# Designing a nanobody against prefoldin subunit 4

The target is prefoldin subunit 4 from Prymnesiaceae.

Target sequence: MGDDDVEVRWEDQQKINTFGRLNTRMHDLEDEIKEKVSKSELLDDAANEIILADDDELIRYVFGECYFEVSKDRADELLEEQKAKVDEEVETLKKELGGINDTLTNLKKQLYARFGGNINLEE

Starting nanobody, numbered sequentially along the chain: QVQLVESGGALVQPGGSLRLSCAASGFDFGLAEKRWYRQAPGKEREWVAGMVASDTPGSYEDSVKGRFTISRDDARNTVYLQMNSLKPEDTAVYYCNVWDDDDYWGQGTQVTVSS

A model of the two together, with the target as the first chain:
Amino acid sequence: MGDDDVEVRWEDQQKINTFGRLNTRMHDLEDEIKEKVSKSELLDDAANEIILADDDELIRYVFGECYFEVSKDRADELLEEQKAKVDEEVETLKKELGGINDTLTNLKKQLYARFGGNINLEE
Amino acid sequence: QVQLVESGGALVQPGGSLRLSCAASGFDFGLAEKRWYRQAPGKEREWVAGMVASDTPGSYEDSVKGRFTISRDDARNTVYLQMNSLKPEDTAVYYCNVWDDDDYWGQGTQVTVSS
Repeated sequence: MGDDDVEVRWEDQQKINTFGRLNTRMHDLEDEIKEKVSKSELLDDAANEIILADDDELIRYVFGECYFEVSKDRADELLEEQKAKVDEEVETLKKELGGINDTLTNLKKQLYARFGGNINLEE
Repeated sequence: QVQLVESGGALVQPGGSLRLSCAASGFDFGLAEKRWYRQAPGKEREWVAGMVASDTPGSYEDSVKGRFTISRDDARNTVYLQMNSLKPEDTAVYYCNVWDDDDYWGQGTQVTVSS
């Protein structure tokens, strides 16, 4: 026990615990966003490859463990639908991430005001 | 057992106001983050606002900043969302969420903004 430490109150401990949980969630959201952005780019690449197919050619569209042979127009529709869904998911995750970052910033300010150099919340 | 119960959803005209409540039972919120989410028909559930402690500023999604205010009543173990200047695009089911080691969600309360 250090007498030169600021006294830790129950509220301080709860803020520290919440900071830790939100920091983990923030990183998980960053990783999920990165993964979904990469998926959106792959869907764009697939759509560009379909441009090269003959208009009469059936396209092998993969769904789970199965595939379907579809027309070029149908493949374009399916890719566009998937991309729109993924892009909406990315925007939703970015909104949540922004909120978590605001909360982490506020908690960090309060905890540094209480503890100064006695706490390190930087990564 | 933990329960979160939202209330206060209603039909209102554009420009109107509502106050949503989320009461917890079997659980003390503590300083876990309290959050409001909303889900419009056919859309993903999206974050709206969050708050940890009453002395910490609330966080808000850009489209609701200046119109919505999150607050809490620790004695009643309740979190609120004051919604002003409501717009048709605010129409959604609003959900209370508390995130701790587990996610706790309420059942939702319907807000409809229509003339």

All structures here are computed rather than measured, so every effect on binding is a prediction.

## CDR1 and CDR2

Do the mutations G30I and L31N in CDR1, together with T56I in CDR2, help or harm binding?

They are predicted to help, and all three are kept. I30 just reaches the target's W10, where glycine made no steady contact. L31 lay against target E11 and Q14 and hydrogen-bonded to T18 through its backbone, whereas N31 makes a backbone hydrogen bond to R21. I56 gives up threonine's hydrogen bond to target Q110 but adds L107 to its contacts with N106 and Q110. Extra nonpolar contact may explain the gain, though no single mutation can be credited.

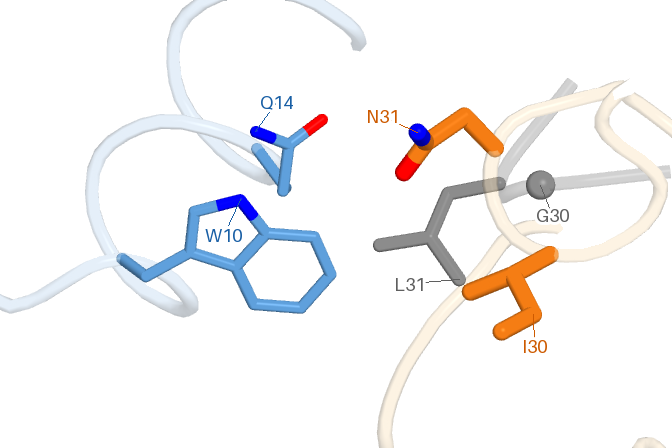
L31N and G30I near target W10 and Q14, with the designs superimposed, old side chains in gray, new ones in orange and target residues in blue. The close-ups each come from a single predicted structure, whose polar contacts are dashed; some don't hold up in repeat predictions, and the text doesn't count them.

What effect does combining N31Y, S54Q and I56F have on binding to the target?

A very unfavourable one: predicted binding suffers badly, and the candidate is dropped. The model cannot place it reliably. N31 and I56 both touched the target, while S54 had no steady partner. Aromatic rings may be too bulky at 31 or 56, but the effects cannot be separated.

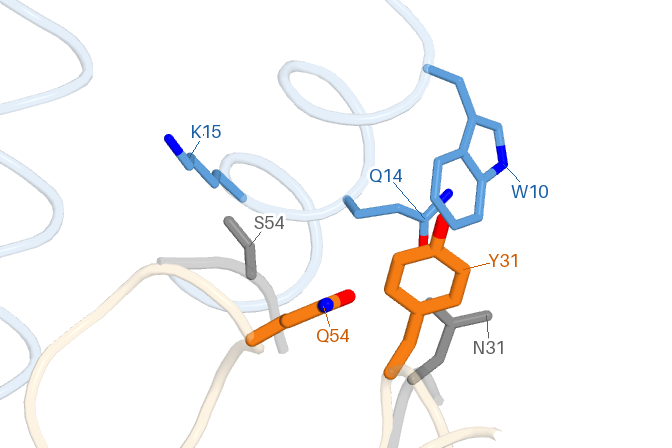
N31Y and S54Q near target W10, Q14 and K15, with the designs superimposed.

If D55Q alone is introduced into CDR2, what happens to binding?

Predicted binding falls sharply, so aspartate stays. D55 forms a salt bridge with the target's K15. Glutamine is still polar, but it is longer and uncharged, and no dependable complex emerges with it. This single mutation suggests that the charge pair helps hold the loop on the target.

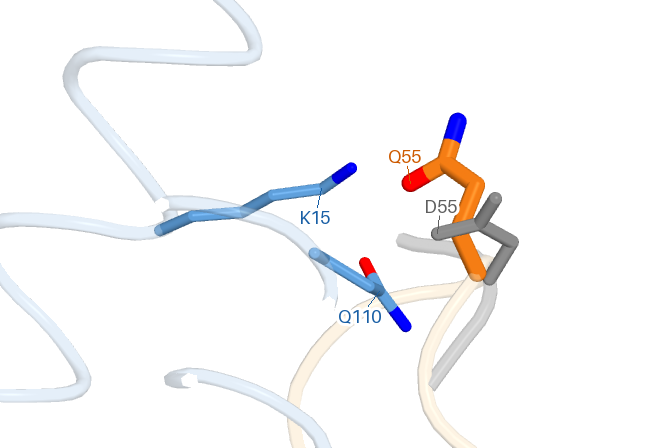
D55Q with target K15 and Q110.

Does a candidate with I30V, D55S and the CDR3 mutation W99K bind better or worse?

Much worse, by prediction, and it is set aside with its position on the target uncertain. Valine shortens a side chain that only grazed target W10, serine cannot form the salt bridge to K15, and lysine puts a positive charge where tryptophan lay against R21. Given D55Q, the lost salt bridge could be enough to explain the result.

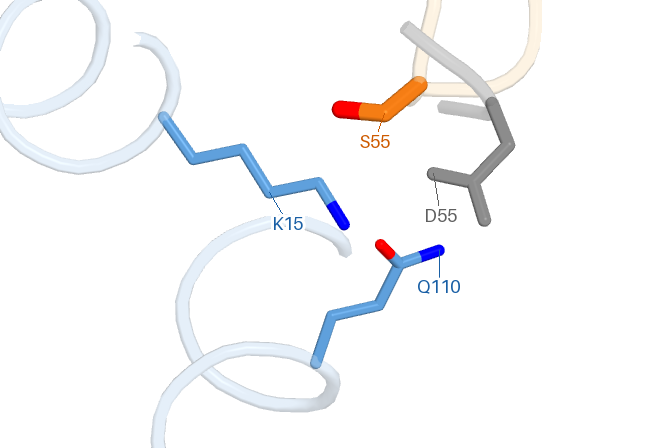
D55S near target K15 and Q110, with the designs superimposed.

## Across the three loops

How do V52S in CDR2 and D101W in CDR3 affect binding?

Very unfavourably: modelled binding is much weaker, and neither is kept. V52 rests against the target's T18 and T103, a contact that the smaller, polar serine would probably fill less well. D101 only brushes target R21, and tryptophan adds considerable bulk there. With no trustworthy structure for the candidate, either could be responsible.

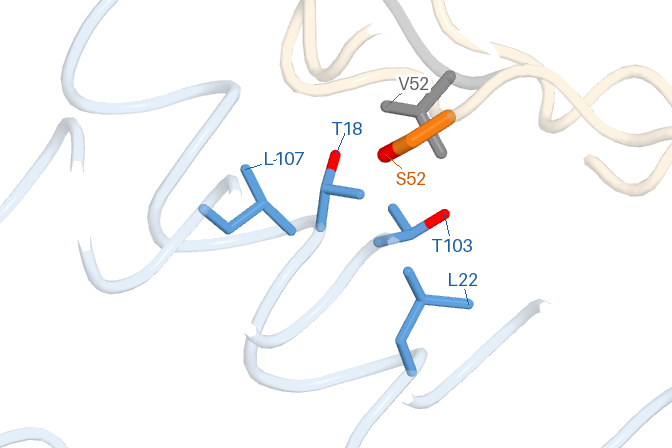
V52S near target T18, L22, T103 and L107, with the designs superimposed.

Suppose D28P is made in CDR1. What happens to binding?

Predicted binding increases, and the mutation joins the best design so far. Neither residue at 28 touches the target steadily. Elsewhere, the binder's W99 gains contact with target R25, and its E46 loses contact with T92. Proline restricts the backbone and may steady the loop, but the contacts do not explain the gain.

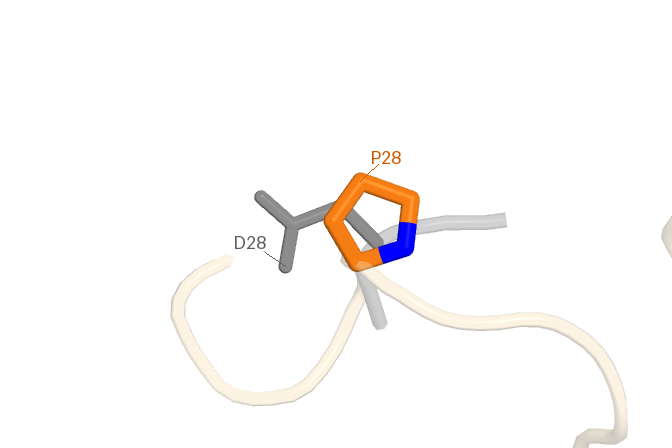
D28P, with no target residue close enough to be drawn.

Do D55T, P57F and D100P together help or harm?

They are predicted to do severe harm and are discarded. The nanobody settles in a different position. D55 had held target K15 and Q110, and P57 had touched N106; now T55 meets target Y61 and L79, and F57 meets E49, I50 and I59. P100 loses aspartate's faint contact with R21. New nonpolar contacts on another surface apparently do not make up for the original ones.

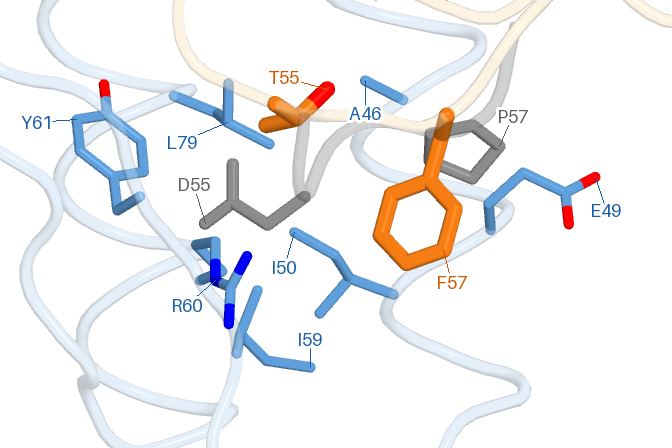
D55T and P57F with target residues including E49, I50, I59, Y61 and L79, with the designs superimposed.

What is the effect of pairing E33Y in CDR1 with D100L in CDR3?

It is favourable: computed binding improves, and both are carried forward. E33 hardly reached the target's R21 and L22, whereas Y33 lies against L22 and I100, a nonpolar patch better suited to a ring than to a carboxylate. L100 turns a glancing contact with target R21 into a firmer one, plausibly along arginine's hydrocarbon stem. The pair comes out ahead even though the binder's Y37 loses its hydrogen bond to E96 in this model. How the credit divides is unknown.

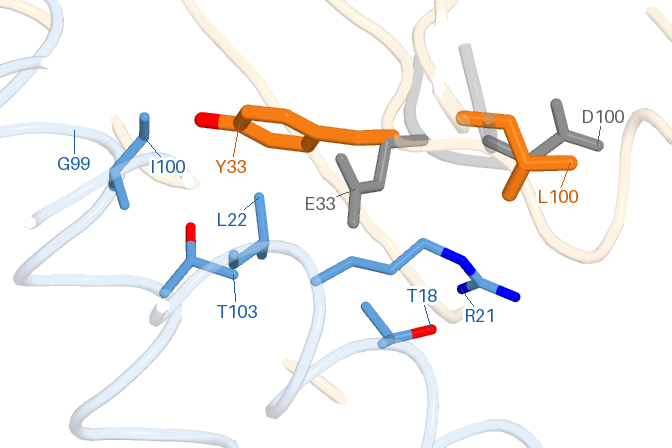
E33Y and D100L among target T18, R21, L22, G99, I100 and T103.

What becomes of binding if CDR2 takes I56R and P57G?

It is expected to drop steeply, and both mutations are rejected. I56 sat against the target's N106, L107 and Q110, with P57 also on N106. Arginine brings a charge next to the leucine, while glycine removes proline's ring and loosens the backbone. Either might explain why the model finds no convincing arrangement.

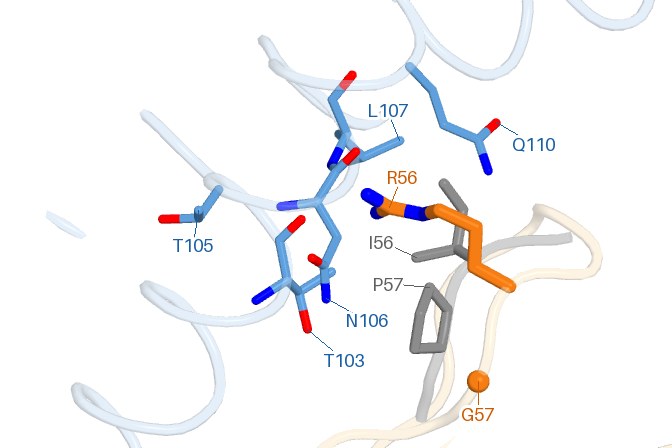
I56R and P57G near target T103, N106, L107 and Q110, with the designs superimposed.

Is binding helped or harmed by Y33M, D55S and D101G?

It is greatly harmed in the prediction, so the best design so far stands. No reliable complex forms. Methionine replaces the ring that touched target L22 and I100, and glycine removes a side chain that skimmed R21. Serine again cannot pair with K15 as D55 does, so this candidate says little about methionine itself.

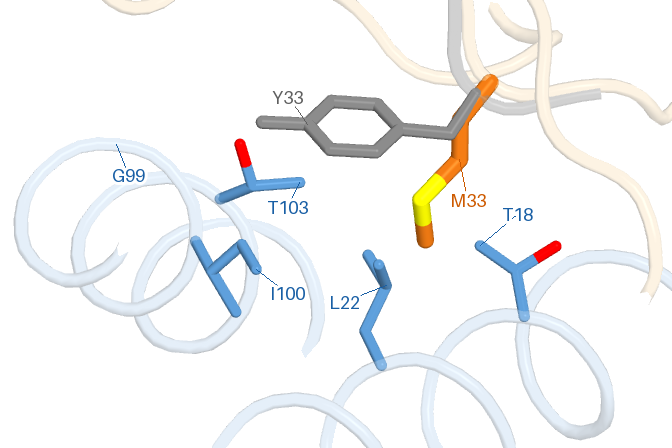
Y33M near target T18, L22, I100 and T103, with the designs superimposed.

How does the combination V52T, D55G and L100F affect binding to the target?

The effect is strongly unfavourable: predicted binding suffers, and none is retained. Threonine keeps valine's shape beside target T18 and T103 but adds a hydroxyl, and phenylalanine enlarges the residue against R21. Glycine removes the charge that paired with K15, which is again the likeliest cause, though the candidate's placement is too uncertain to confirm it.

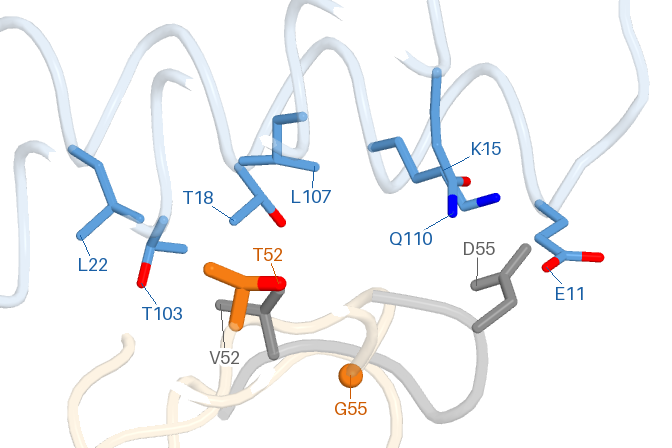
V52T and D55G near target K15, T18, T103 and Q110, with the designs superimposed.

## CDR2 and the edge of CDR1

If S59L is introduced just past the tip of CDR2, what happens to binding?

Modelled binding decreases sharply, and serine is kept. S59 hydrogen-bonds to the target's T103. Leucine cannot make that bond and needs more room, and the model no longer settles on a complex. The position seems to call for a polar side chain of modest size.

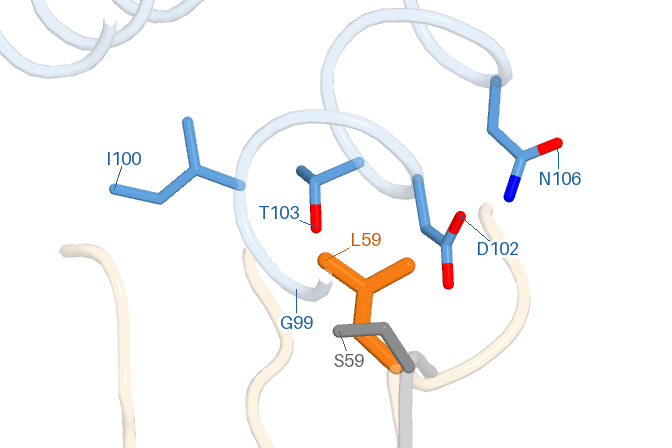
S59L near target G99, D102, T103 and N106, with the designs superimposed.

Do I30L and D55L help or harm the nanobody's binding?

They harm predicted binding badly and are left behind. I30 had come to rest against the target's W10, but L30 makes no steady contact. L55 only brushes Q110, losing both the salt bridge to K15 and the backbone hydrogen bond to Q110. Leucine resembles aspartate in shape, so shape alone is probably not enough at 55, although the loss at 30 may contribute.

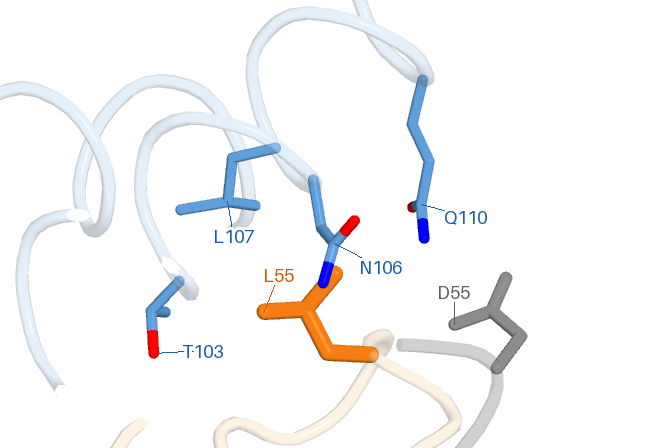
D55L near target T103, N106, L107 and Q110, with the designs superimposed.

## CDR3 and the middle of the interface

What effect does W99L in CDR3 have on binding?

A favourable one: predicted binding improves, and the mutation is adopted. W99 touched the target's R21, L22 and R25, while L99 keeps only R25, and the binder's V52 also loses touch with T103. CDR1, however, engages more closely: P28 reaches target W10, and N31 contacts Q14 and hydrogen-bonds to the backbone of E11. The smaller side chain may let the nanobody seat itself better, so a residue's own contacts need not reflect its whole effect.

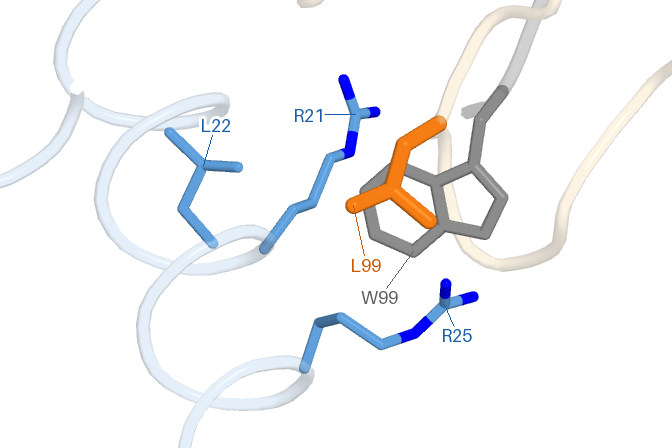
W99L with target R21, L22 and R25.

Suppose R35Y is introduced at the end of CDR1. How does binding respond?

Computed binding decreases greatly, and arginine stays. R35 sits near the like-charged R25 of the target but forms a salt bridge with E96. Tyrosine removes both the repulsion and the bridge, and finds no steady partner. Although the binder's L99 gains contact with R21 and L22, its Y33 loses target I100 and its L100 loses R21. The bridge appears to be worth more than the nearby repulsion costs.

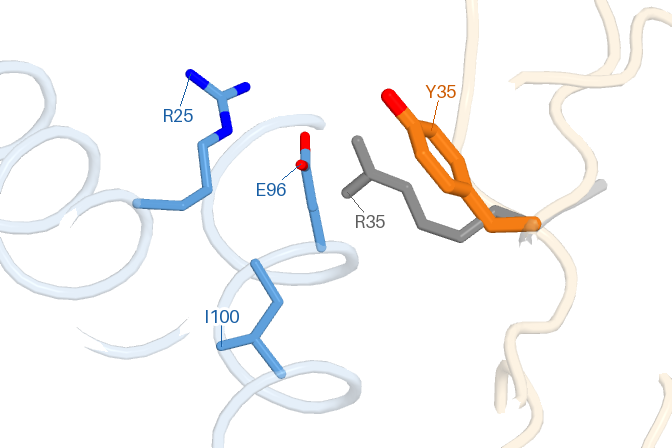
R35Y with target R25, E96 and I100.

Does A32N in CDR1 help or harm binding?

Neither, really: predicted binding is about the same, and the mutation is not carried forward. Alanine lightly touches the target's T18, while asparagine hydrogen-bonds to T18 and R21. Polar groups must shed water to form such bonds, which may cancel the benefit.

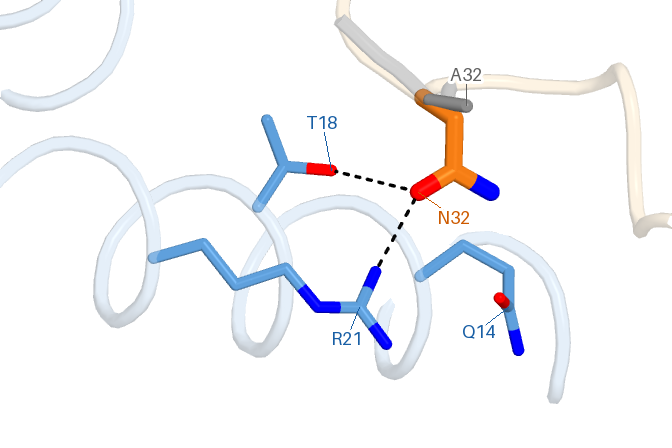
A32N with target Q14, T18 and R21.

How does S59N in CDR2 affect binding to the target?

The effect is neutral: modelled binding is essentially unaltered, so serine remains. Asparagine preserves the hydrogen bond to target T103 and adds one to the backbone of G99. The binder's D55 gains a backbone bond to Q110, while its P57 loses contact with N106. Set beside S59L, this suggests that hydrogen bonding matters more here than being as small as serine.

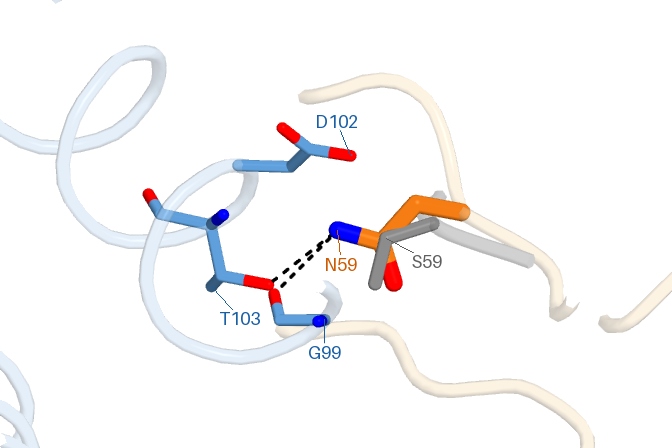
S59N with target G99, D102 and T103.

If D101G is made on its own in CDR3, what happens to binding?

Predicted binding stays roughly put, and the mutation is not adopted. Aspartate only skims the target's R21, and glycine skims R21 and R25, while the binder's L100 loses its contact with R21. The side chain at 101 seems dispensable, which makes D101G an unlikely cause of the earlier decline alongside Y33M and D55S.

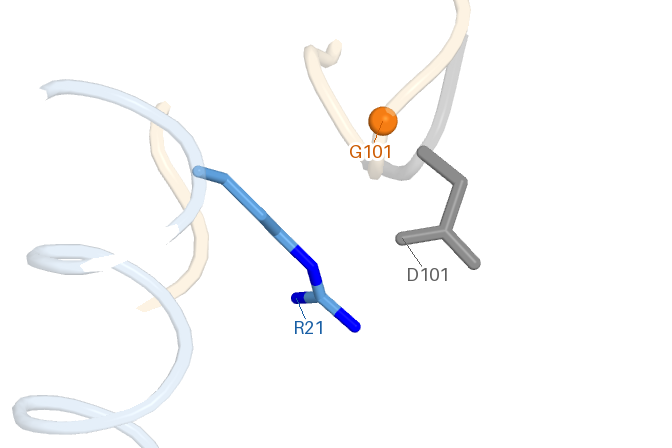
D101G with target R21.

## What this target wants from a binder

The best design overall carries D28P, G30I, L31N, E33Y, T56I, W99L and D100L, and it is predicted to bind far better than the starting nanobody.

Final sequence: QVQLVESGGALVQPGGSLRLSCAASGFPFINAYKRWYRQAPGKEREWVAGMVASDIPGSYEDSVKGRFTISRDDARNTVYLQMNSLKPEDTAVYYCNVLLDDDYWGQGTQVTVSS

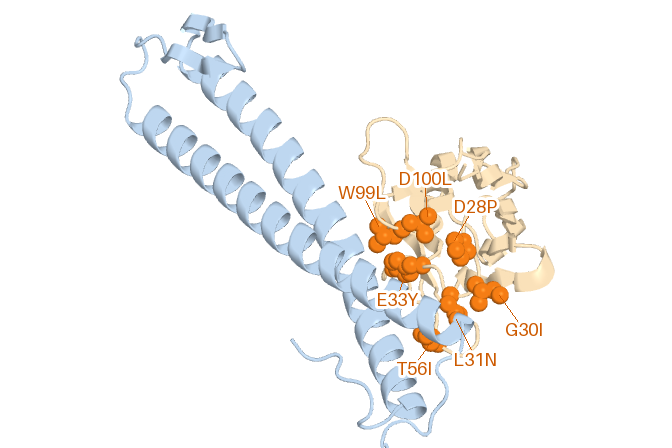
The whole final complex, with the target in pale blue, the binder in pale orange and side chains that differ from the start as orange spheres.

The predictions favor keeping three polar anchors on the binder: aspartate at 55 for the target's K15, arginine at 35 for E96, and a modest hydrogen-bonding residue, serine or asparagine, at 59 for T103. A single mutation at each of these positions is enough to weaken predicted binding greatly.

Around those anchors, they favor nonpolar contact. P28 and I30 meet the target's W10, Y33 covers L22 and I100, V52 rests on T18, I56 and P57 lie along the helix bearing N106 and L107, and leucines at 99 and 100 meet R25 and R21. N31 adds hydrogen bonds near target E11 and T18. Of these choices, only P28 and L99 are supported by single mutations.

The binder's framework also contributes in the final model, with E46 and E61 pairing with target K95, Y37 bonding to E96, and W47 lying against K95, E96 and G99. In CDR3, D103 pairs with R25. None of these positions is varied, so their importance is untested.

The predictions argue against removing the charge at 55 or 35, placing leucine at 59, or keeping a bulky tryptophan at 99. Extra hydrogen bonds at 32 or 59 bring no clear predicted gain.